Side-chain replacements in a nanobody against a DUF2007 domain-containing protein

The target was a DUF2007 domain-containing protein from Pseudomonadota, or possibly one domain of it: MRTVYEASNSIEAHILQGFLMQEGIATQVVGAYLQGGMGELPAQGFVRLLVGEDDYERARAAIARWEAASPLP

The starting binder was a nanobody (VHH): QVQLQESGGGLVQPGGSLRLSCIASGRTSSRSEFGWFRQVPGKERTFVSGISSDGGYTYYVNSVKGRFTISRDRAKNTVYLQMNSLKPEDTAVYYCAAGRRGDRGEYWGQGTQVTVSS

Predicted complex (target, then binder):
Amino acid sequence: MRTVYEASNSIEAHILQGFLMQEGIATQVVGAYLQGGMGELPAQGFVRLLVGEDDYERARAAIARWEAASPLP
Amino acid sequence: QVQLQESGGGLVQPGGSLRLSCIASGRTSSRSEFGWFRQVPGKERTFVSGISSDGGYTYYVNSVKGRFTISRDRAKNTVYLQMNSLKPEDTAVYYCAAGRRGDRGEYWGQGTQVTVSS
């Protein structure tokens, strides 16, 4: 499993996970649960999306399309 | 900040339909991604459906595909979840949630109860 995206919040993470799953890409959301019991969130994004190594390039391509449809403010 | 208020929950029989509404207000709501989550007492809140900030992409967990439809009316700043063919397993408190890319803030409504039972 390889990190394909770092989301700024869990809503973004779950929506993007749903998008990738609809593209046929198995995606895990990791972060808040691994760290959520105890500590401060990391300085980077606190929720990561992971895909299998064989899906990485396809996932990045799908994310680029998603980013174009959900631009940063 | 974004403020969210859900409505449209209620008691319905199996096979029935409900439409949930989530009215969004605040300066960032036009650029927000929206999702519906649900929670059964004693369990974690789980994702149901989401919609991208421009409305171009919609997403559903497998258990609701074909039965639930998320949509957005930008003029009314309202996000909808049309729930058809409801099952007892859909019984939960449904929450509307909003987030923006690049923003660590998460905004949640207070929840609306959906109960599916005979």

The site centred on the target's helical stretch from Ser10 to Gln22, with neighbouring Asn9 and the segment from Trp66 to Pro73. The binder's framework covered target Ile11, His14 and Ile15, its CDR2 loop lay against target Gly18, Phe19 and Gln22, and its CDR3 loop reached target Asn9, Glu12 and Trp66. Numbering is sequential along each chain and follows no antibody scheme. All structures and effects on binding were computed, not measured in a laboratory. Each variant was made from the current lead, initially the starting design, and compared with it.

Phe34→Tyr, Gly102→Ala and Glu106→Asp left predicted affinity about the same. The shorter Asp106 kept both hydrogen bonds to target Ser10 and traded packing against target Asn9 for a backbone bond to target Gly39. The other two positions stayed peripheral.

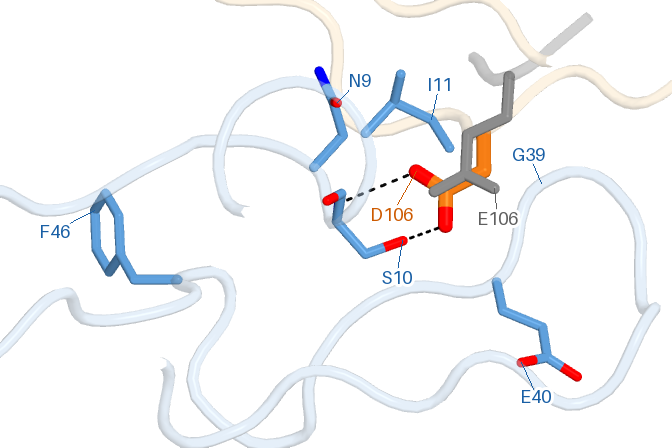
Glu106→Asp is shown near target Asn9, Ser10 and Gly39, with the old side chain gray, the new one orange and target residues blue. These views use one predicted model apiece and draw its polar contacts as dashes; the description keeps to bonds found in a majority of the models.

With Glu33→Arg, Thr58→Gln and Arg100→Lys, the modelled interaction was essentially unchanged. Arg33 formed a salt bridge with target Glu12 while binder Arg101 lost its own, so the two effects may have cancelled. Gln58 and Lys100 preserved the backbone hydrogen bonds to target Gln22 and Asn9.

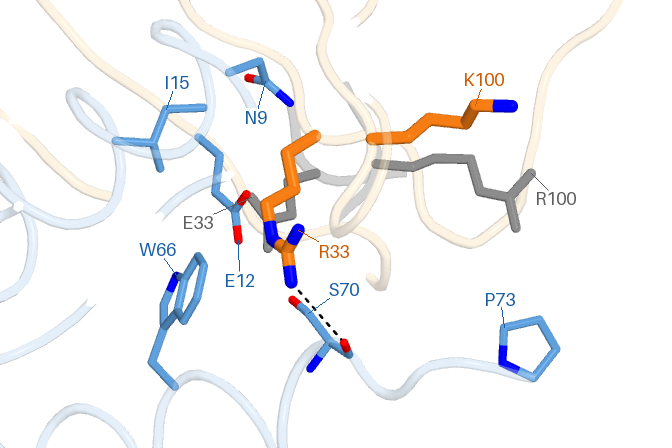
Glu33→Arg and Arg100→Lys are shown with target Asn9, Glu12 and Trp66.

Ser53→Asp and Ala98→Leu performed much like the current lead in silico. Position 53 lost a marginal contact with target Ala69 through Pro71, and Leu98, despite its size, still only grazed target Ile11.

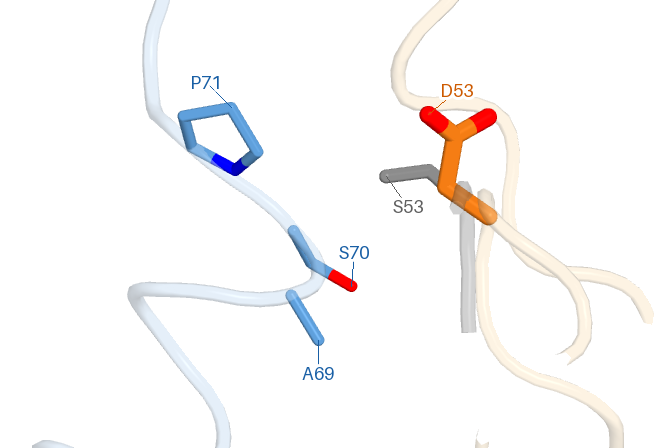
Ser53→Asp is shown with target Ala69, Ser70 and Pro71.

Arg101→Ser and Gly102→Arg made little difference to predicted binding. Ser101 offered a hydrogen bond to target Glu12 in place of broad packing and salt bridges to target Glu12 and Glu67. Arg102 lay loosely near both acids and perhaps compensated by keeping a positive charge there.

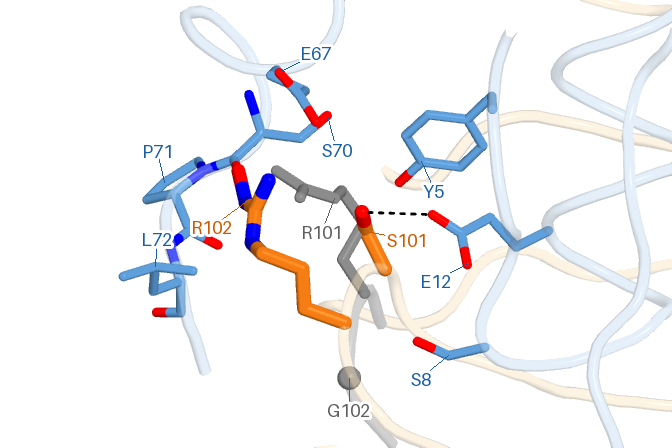
Arg101→Ser and Gly102→Arg appear beside target Glu12, Glu67 and Leu72.

Asp103→Val and Gly105→Arg were predicted to strengthen binding, and this variant became the current lead. Where glycine had only brushed target Asn9, Arg105 formed a salt bridge with target Glu40. Val103 kept the backbone bond to target Asn9, and the framework gained contacts with target Leu34. Both replacements made CDR3 more positive, which plausibly suited this acidic surface, but neither was tested alone.

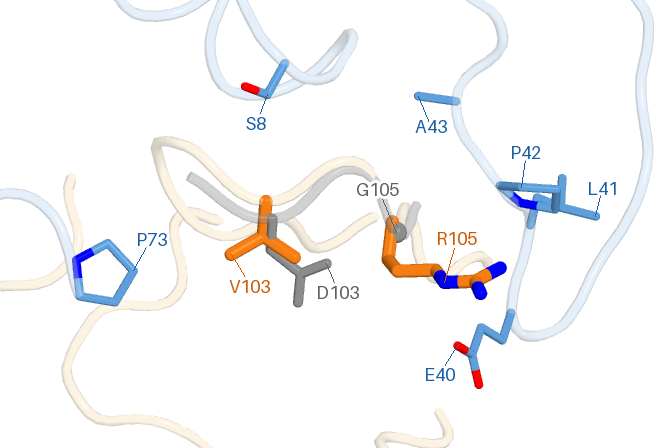
Asp103→Val and Gly105→Arg appear near target Ser8, Glu40 and Pro73, with the old binder laid onto the new pose.

After Gly50→Phe, Arg100→Tyr and Tyr107→Arg, predicted affinity was far lower. Phe50 pressed against target Ile15, but position 107 let go of target Glu40, position 100 of target Pro73, and the framework of target Leu34. A ring in place of glycine may have crowded the interface, though the lost Tyr107 packing could also account for the drop.

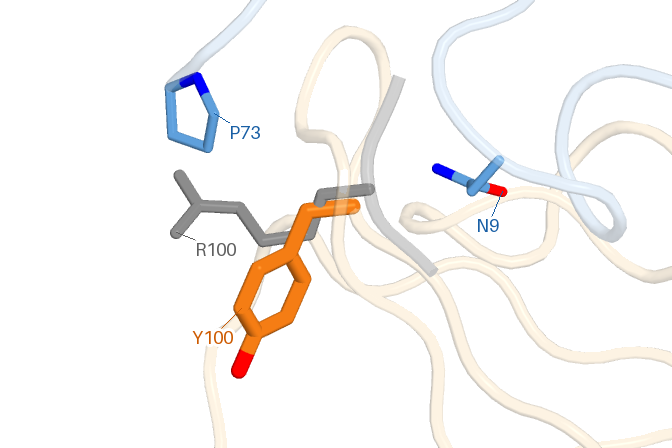
Arg100→Tyr is shown with target Asn9 and Pro73.

Phe34→Tyr, Tyr57→Met and Tyr59→His outperformed the current lead in silico and were carried forward. In CDR2, His59 stayed against target Gly18 and added a hydrogen bond to target Gln17. Met57 gave up tyrosine's hydrogen bonds but lay along target Gly18, Phe19 and Gln22, while Tyr34 remained marginal. A smaller ring and a flexible chain may have fitted this helix face better.

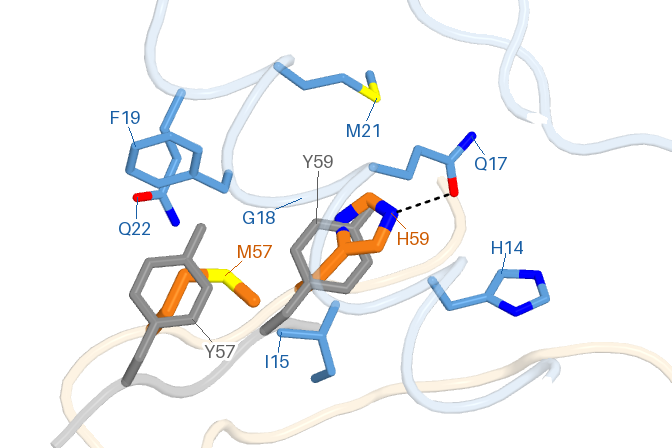
Tyr57→Met and Tyr59→His appear with target Gln17, Gly18, Phe19 and Gln22.

Ile51→Val, Gly102→Phe and Arg105→Ala made the modelled interaction much weaker. No reliable pose emerged, so the new contacts could not be read. Gly102 had bonded through its backbone to target Glu12, and phenylalanine may not have fitted there. Arg105 was only lightly in contact in the current lead, but its charge may still have mattered.

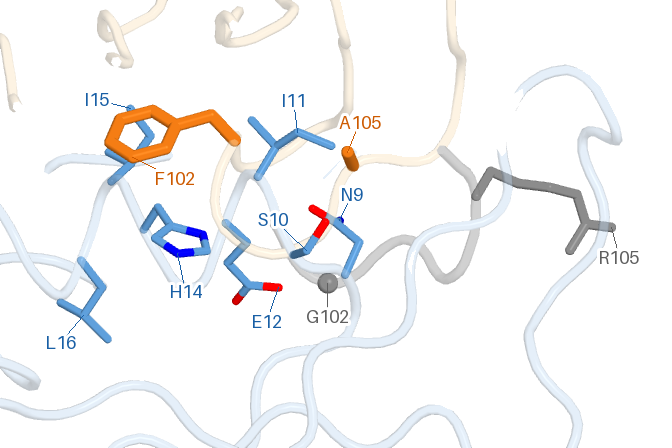
Gly102→Phe and Arg105→Ala are laid onto the earlier design's pose near target Asn9, Ile11 and Glu12.

Thr58→Leu, Arg101→Gly and Val103→Leu were predicted to weaken binding sharply. Gly101 lost arginine's packing across target Glu12, Trp66, Glu67, Ser70 and Leu72, this time with no new arginine next door. Leu58 lost the backbone bond to target Gln22, whereas Leu103 kept the one to target Asn9. Either loss could have contributed.

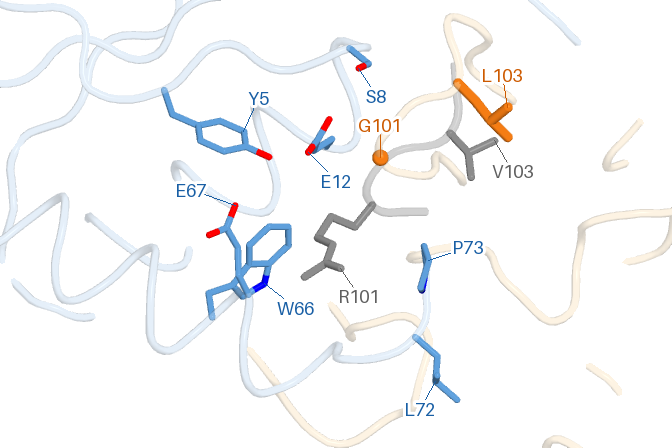
Arg101→Gly and Val103→Leu are shown with target Glu12, Trp66, Glu67 and Pro73.

The variant with Gly50→Trp, Thr58→Ile and Ala98→Gly underperformed by a wide margin in silico. Trp50 reached target Ile15, but binder positions 57 and 58 lost their hold on target Gln22, and the framework left target Leu34. Gly98 stayed marginal. Bulk at position 50 may again have wedged the surfaces apart.

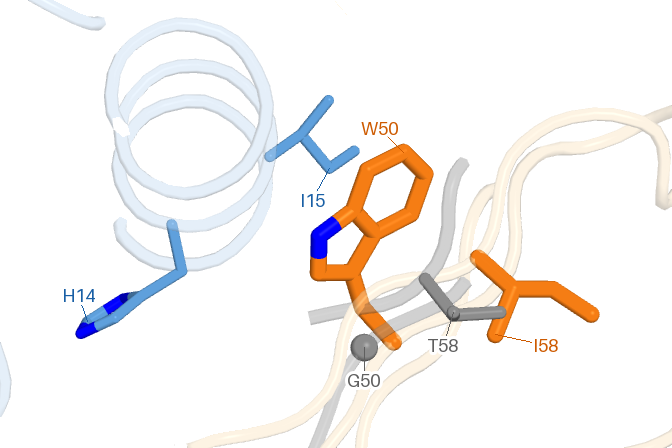
Gly50→Trp and Thr58→Ile appear with target His14 and Ile15.

Predicted affinity held steady with Tyr34→Asn and Arg100→Tyr. Asn34 remained at the edge of the interface, and Tyr100 lost packing against target Pro73 but kept the backbone bond to target Asn9. This suggested that Tyr100 had not been the main cause of the earlier drop.

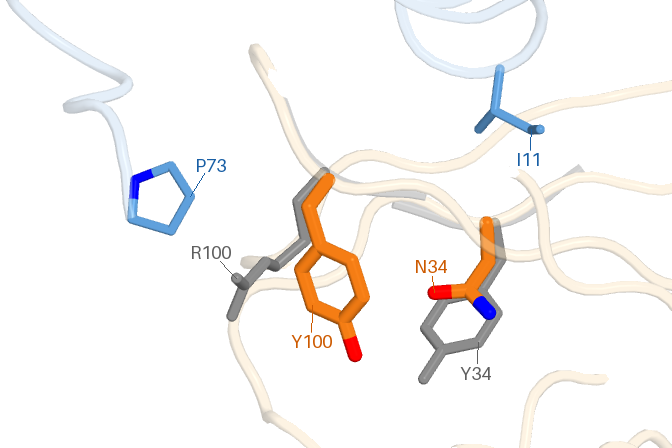
Tyr34→Asn and Arg100→Tyr are shown with target Ile11 and Pro73.

Ile51→Val, Ala98→Met and Arg104→Asn had no clear effect on modelled binding. Asn104 exchanged packing against target Ser8 and Phe46 for a backbone bond to target Ala43, perhaps an even trade. The other two positions hardly met the target before or after.

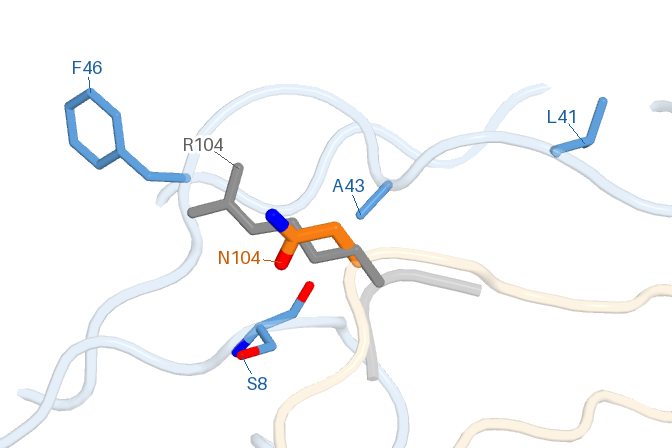
Arg104→Asn appears beside target Ser8, Ala43 and Phe46.

Predicted affinity was lower with His59→Tyr and Arg105→Gly, both returns to starting residues. Tyr59 packed more widely, including against target Ile15, Phe19 and Trp66, but bonded to target Trp66 instead of Gln17. Gly105 removed a positive charge, and the framework lost its packing against target Leu34. The broader aromatic contact apparently did not offset these changes.

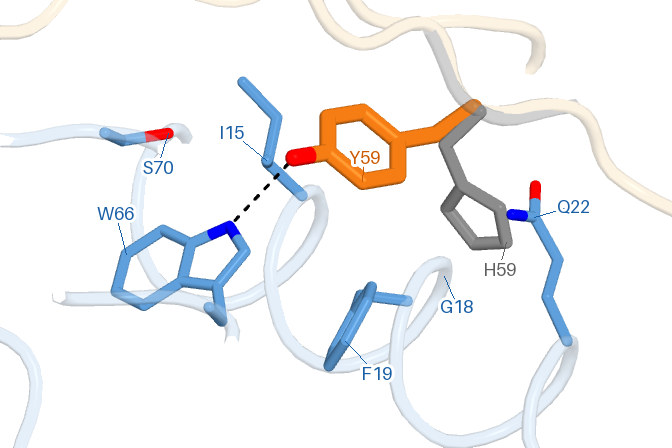
His59→Tyr is shown near target Ile15, Phe19 and Trp66, with the old binder laid onto the new pose.

Glu33→Asp, Ile51→Phe and Ser52→Asp underperformed in silico. Asp33 still rested against target Ile15, Phe51 stayed marginal, and Asp52 gained a hydrogen bond to target Ser70. However, binder His59 lost its bond to target Gln17 and binder Met57 slipped off target Gln22, so CDR2 may have been seated less well.

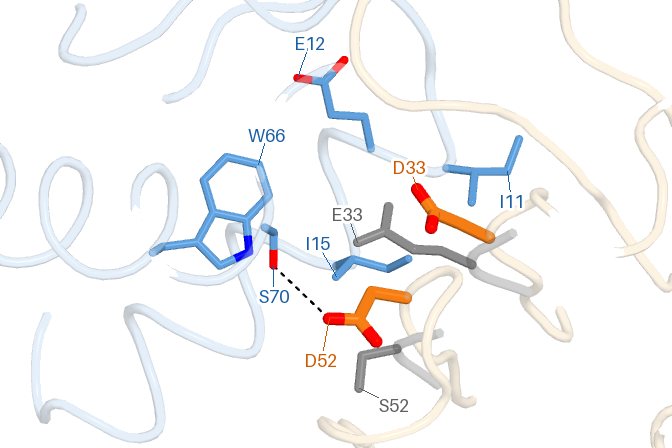
Glu33→Asp and Ser52→Asp appear with target Ile15, Trp66 and Ser70.

The modelled interaction got weaker with Gly99→Tyr and Arg104→Asp. Tyr99 made new packing against target Asn9, Ile11, Glu12 and Ile15, but the pose shifted, and Asp104 lost arginine's packing against target Ser8 and Phe46. The ring may have displaced the binder, and another acid probably did not suit this target.

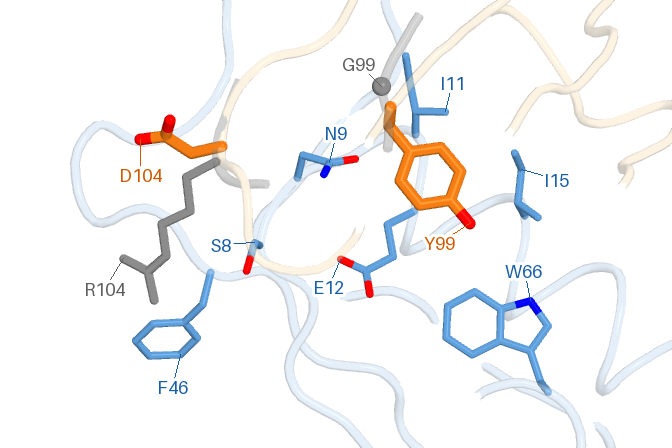
Gly99→Tyr and Arg104→Asp are shown with target Ser8, Ile11, Glu12 and Phe46.

With Glu33→Asp and Gly50→Thr, predicted affinity was higher, and the variant became the current lead. Thr50 packed against target His14 and Ile15, where glycine had scarcely reached the latter, and Asp33 kept its contact with target Ile15. Some packing against target Leu34 and Gln22 was lost. Threonine plausibly filled a space too small for an aromatic ring, although its effect was not separated from that of Asp33.

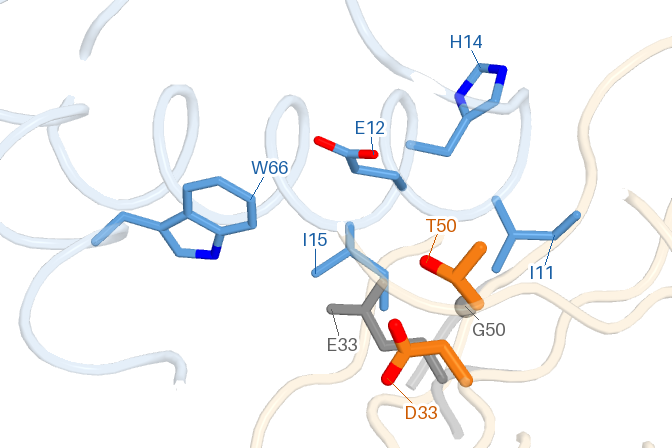
Glu33→Asp and Gly50→Thr appear beside target His14, Ile15 and Trp66.

Asp33→Glu, Gly99→Leu and Arg101→Asn were predicted to weaken binding. Glu33 stayed on target Ile15, Leu99 packed against target Ile11, Glu12 and Trp66, and Asn101 held only target Ser70. The pose shifted and CDR3 lost its backbone bonds to target Asn9 and Glu12, again consistent with too much bulk at position 99.

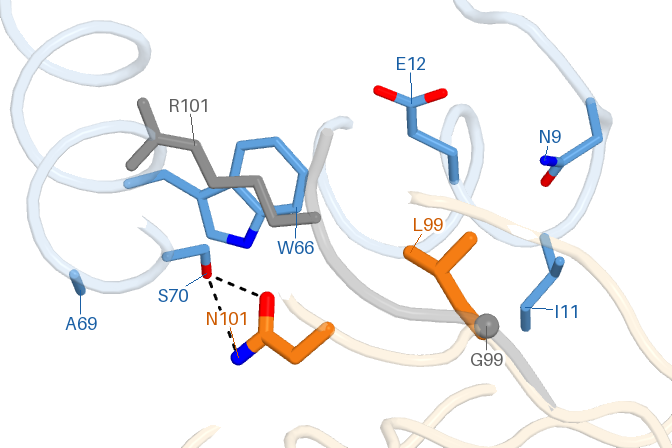
Gly99→Leu and Arg101→Asn appear near target Ile11, Glu12 and Ser70, with the old binder laid onto the new pose.

Gly99→Ala and Val103→Ile left the modelled interaction about as strong as before and were not kept. The small Ala99 packed against target Asn9 and Ile11, while Ile103 retained its backbone bond to target Asn9 and reached target Pro73. The added contacts brought no evident benefit.

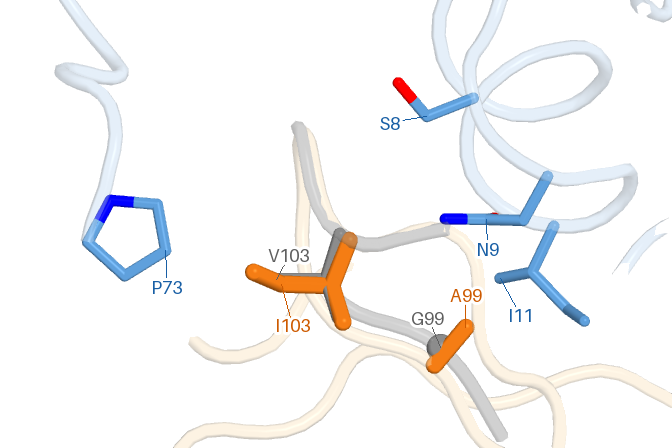
Gly99→Ala and Val103→Ile are shown with target Asn9, Ile11 and Pro73.

The best design carried Glu33→Asp, Phe34→Tyr, Gly50→Thr, Tyr57→Met, Tyr59→His, Asp103→Val and Gly105→Arg. Its interface was confidently modelled, and its predicted affinity was far higher than that of the start.

Its sequence was: QVQLQESGGGLVQPGGSLRLSCIASGRTSSRSDYGWFRQVPGKERTFVSTISSDGGMTHYVNSVKGRFTISRDRAKNTVYLQMNSLKPEDTAVYYCAAGRRGVRREYWGQGTQVTVSS

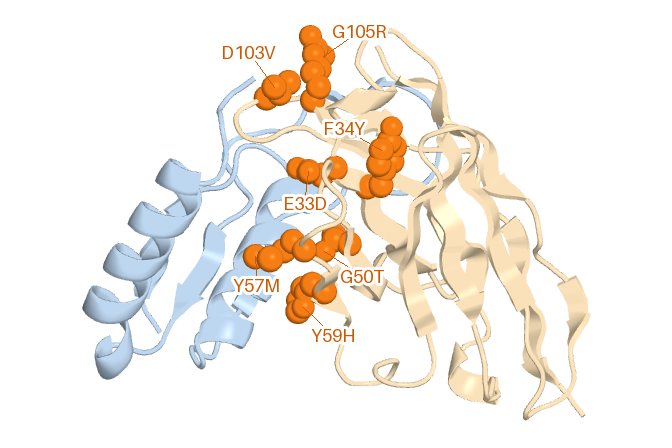
The whole complex is shown with the target pale blue, the binder pale orange and the side chains that differ from the start as orange spheres.

Overall, the predictions favored a binder that covered the target helix with modestly sized CDR2 side chains: threonine at 50 against target His14 and Ile15, methionine at 57 against target Phe19, and histidine at 59 bonded to target Gln17. Framework Phe37 and Phe47, never varied, added aromatic packing against target His14. In CDR3 they favored positive charge, with an arginine at or beside 101 near target Glu12 and Glu67, and another at 105 near target Glu40. An acid at 106 bonded to target Ser10, while positions 100 and 103 held target Asn9 through their backbones and accepted several side chains.

The predictions disfavored variants with aromatic rings at binder positions 50 or 102, large side chains at 99, leucine or isoleucine at 58, added acids at 52 or 104, or loss of Arg105. Because replacements were always made in groups, these preferences remain inferences. Extra packing was repeatedly insufficient to raise predicted affinity when it came with a shifted pose or broken backbone hydrogen bonds.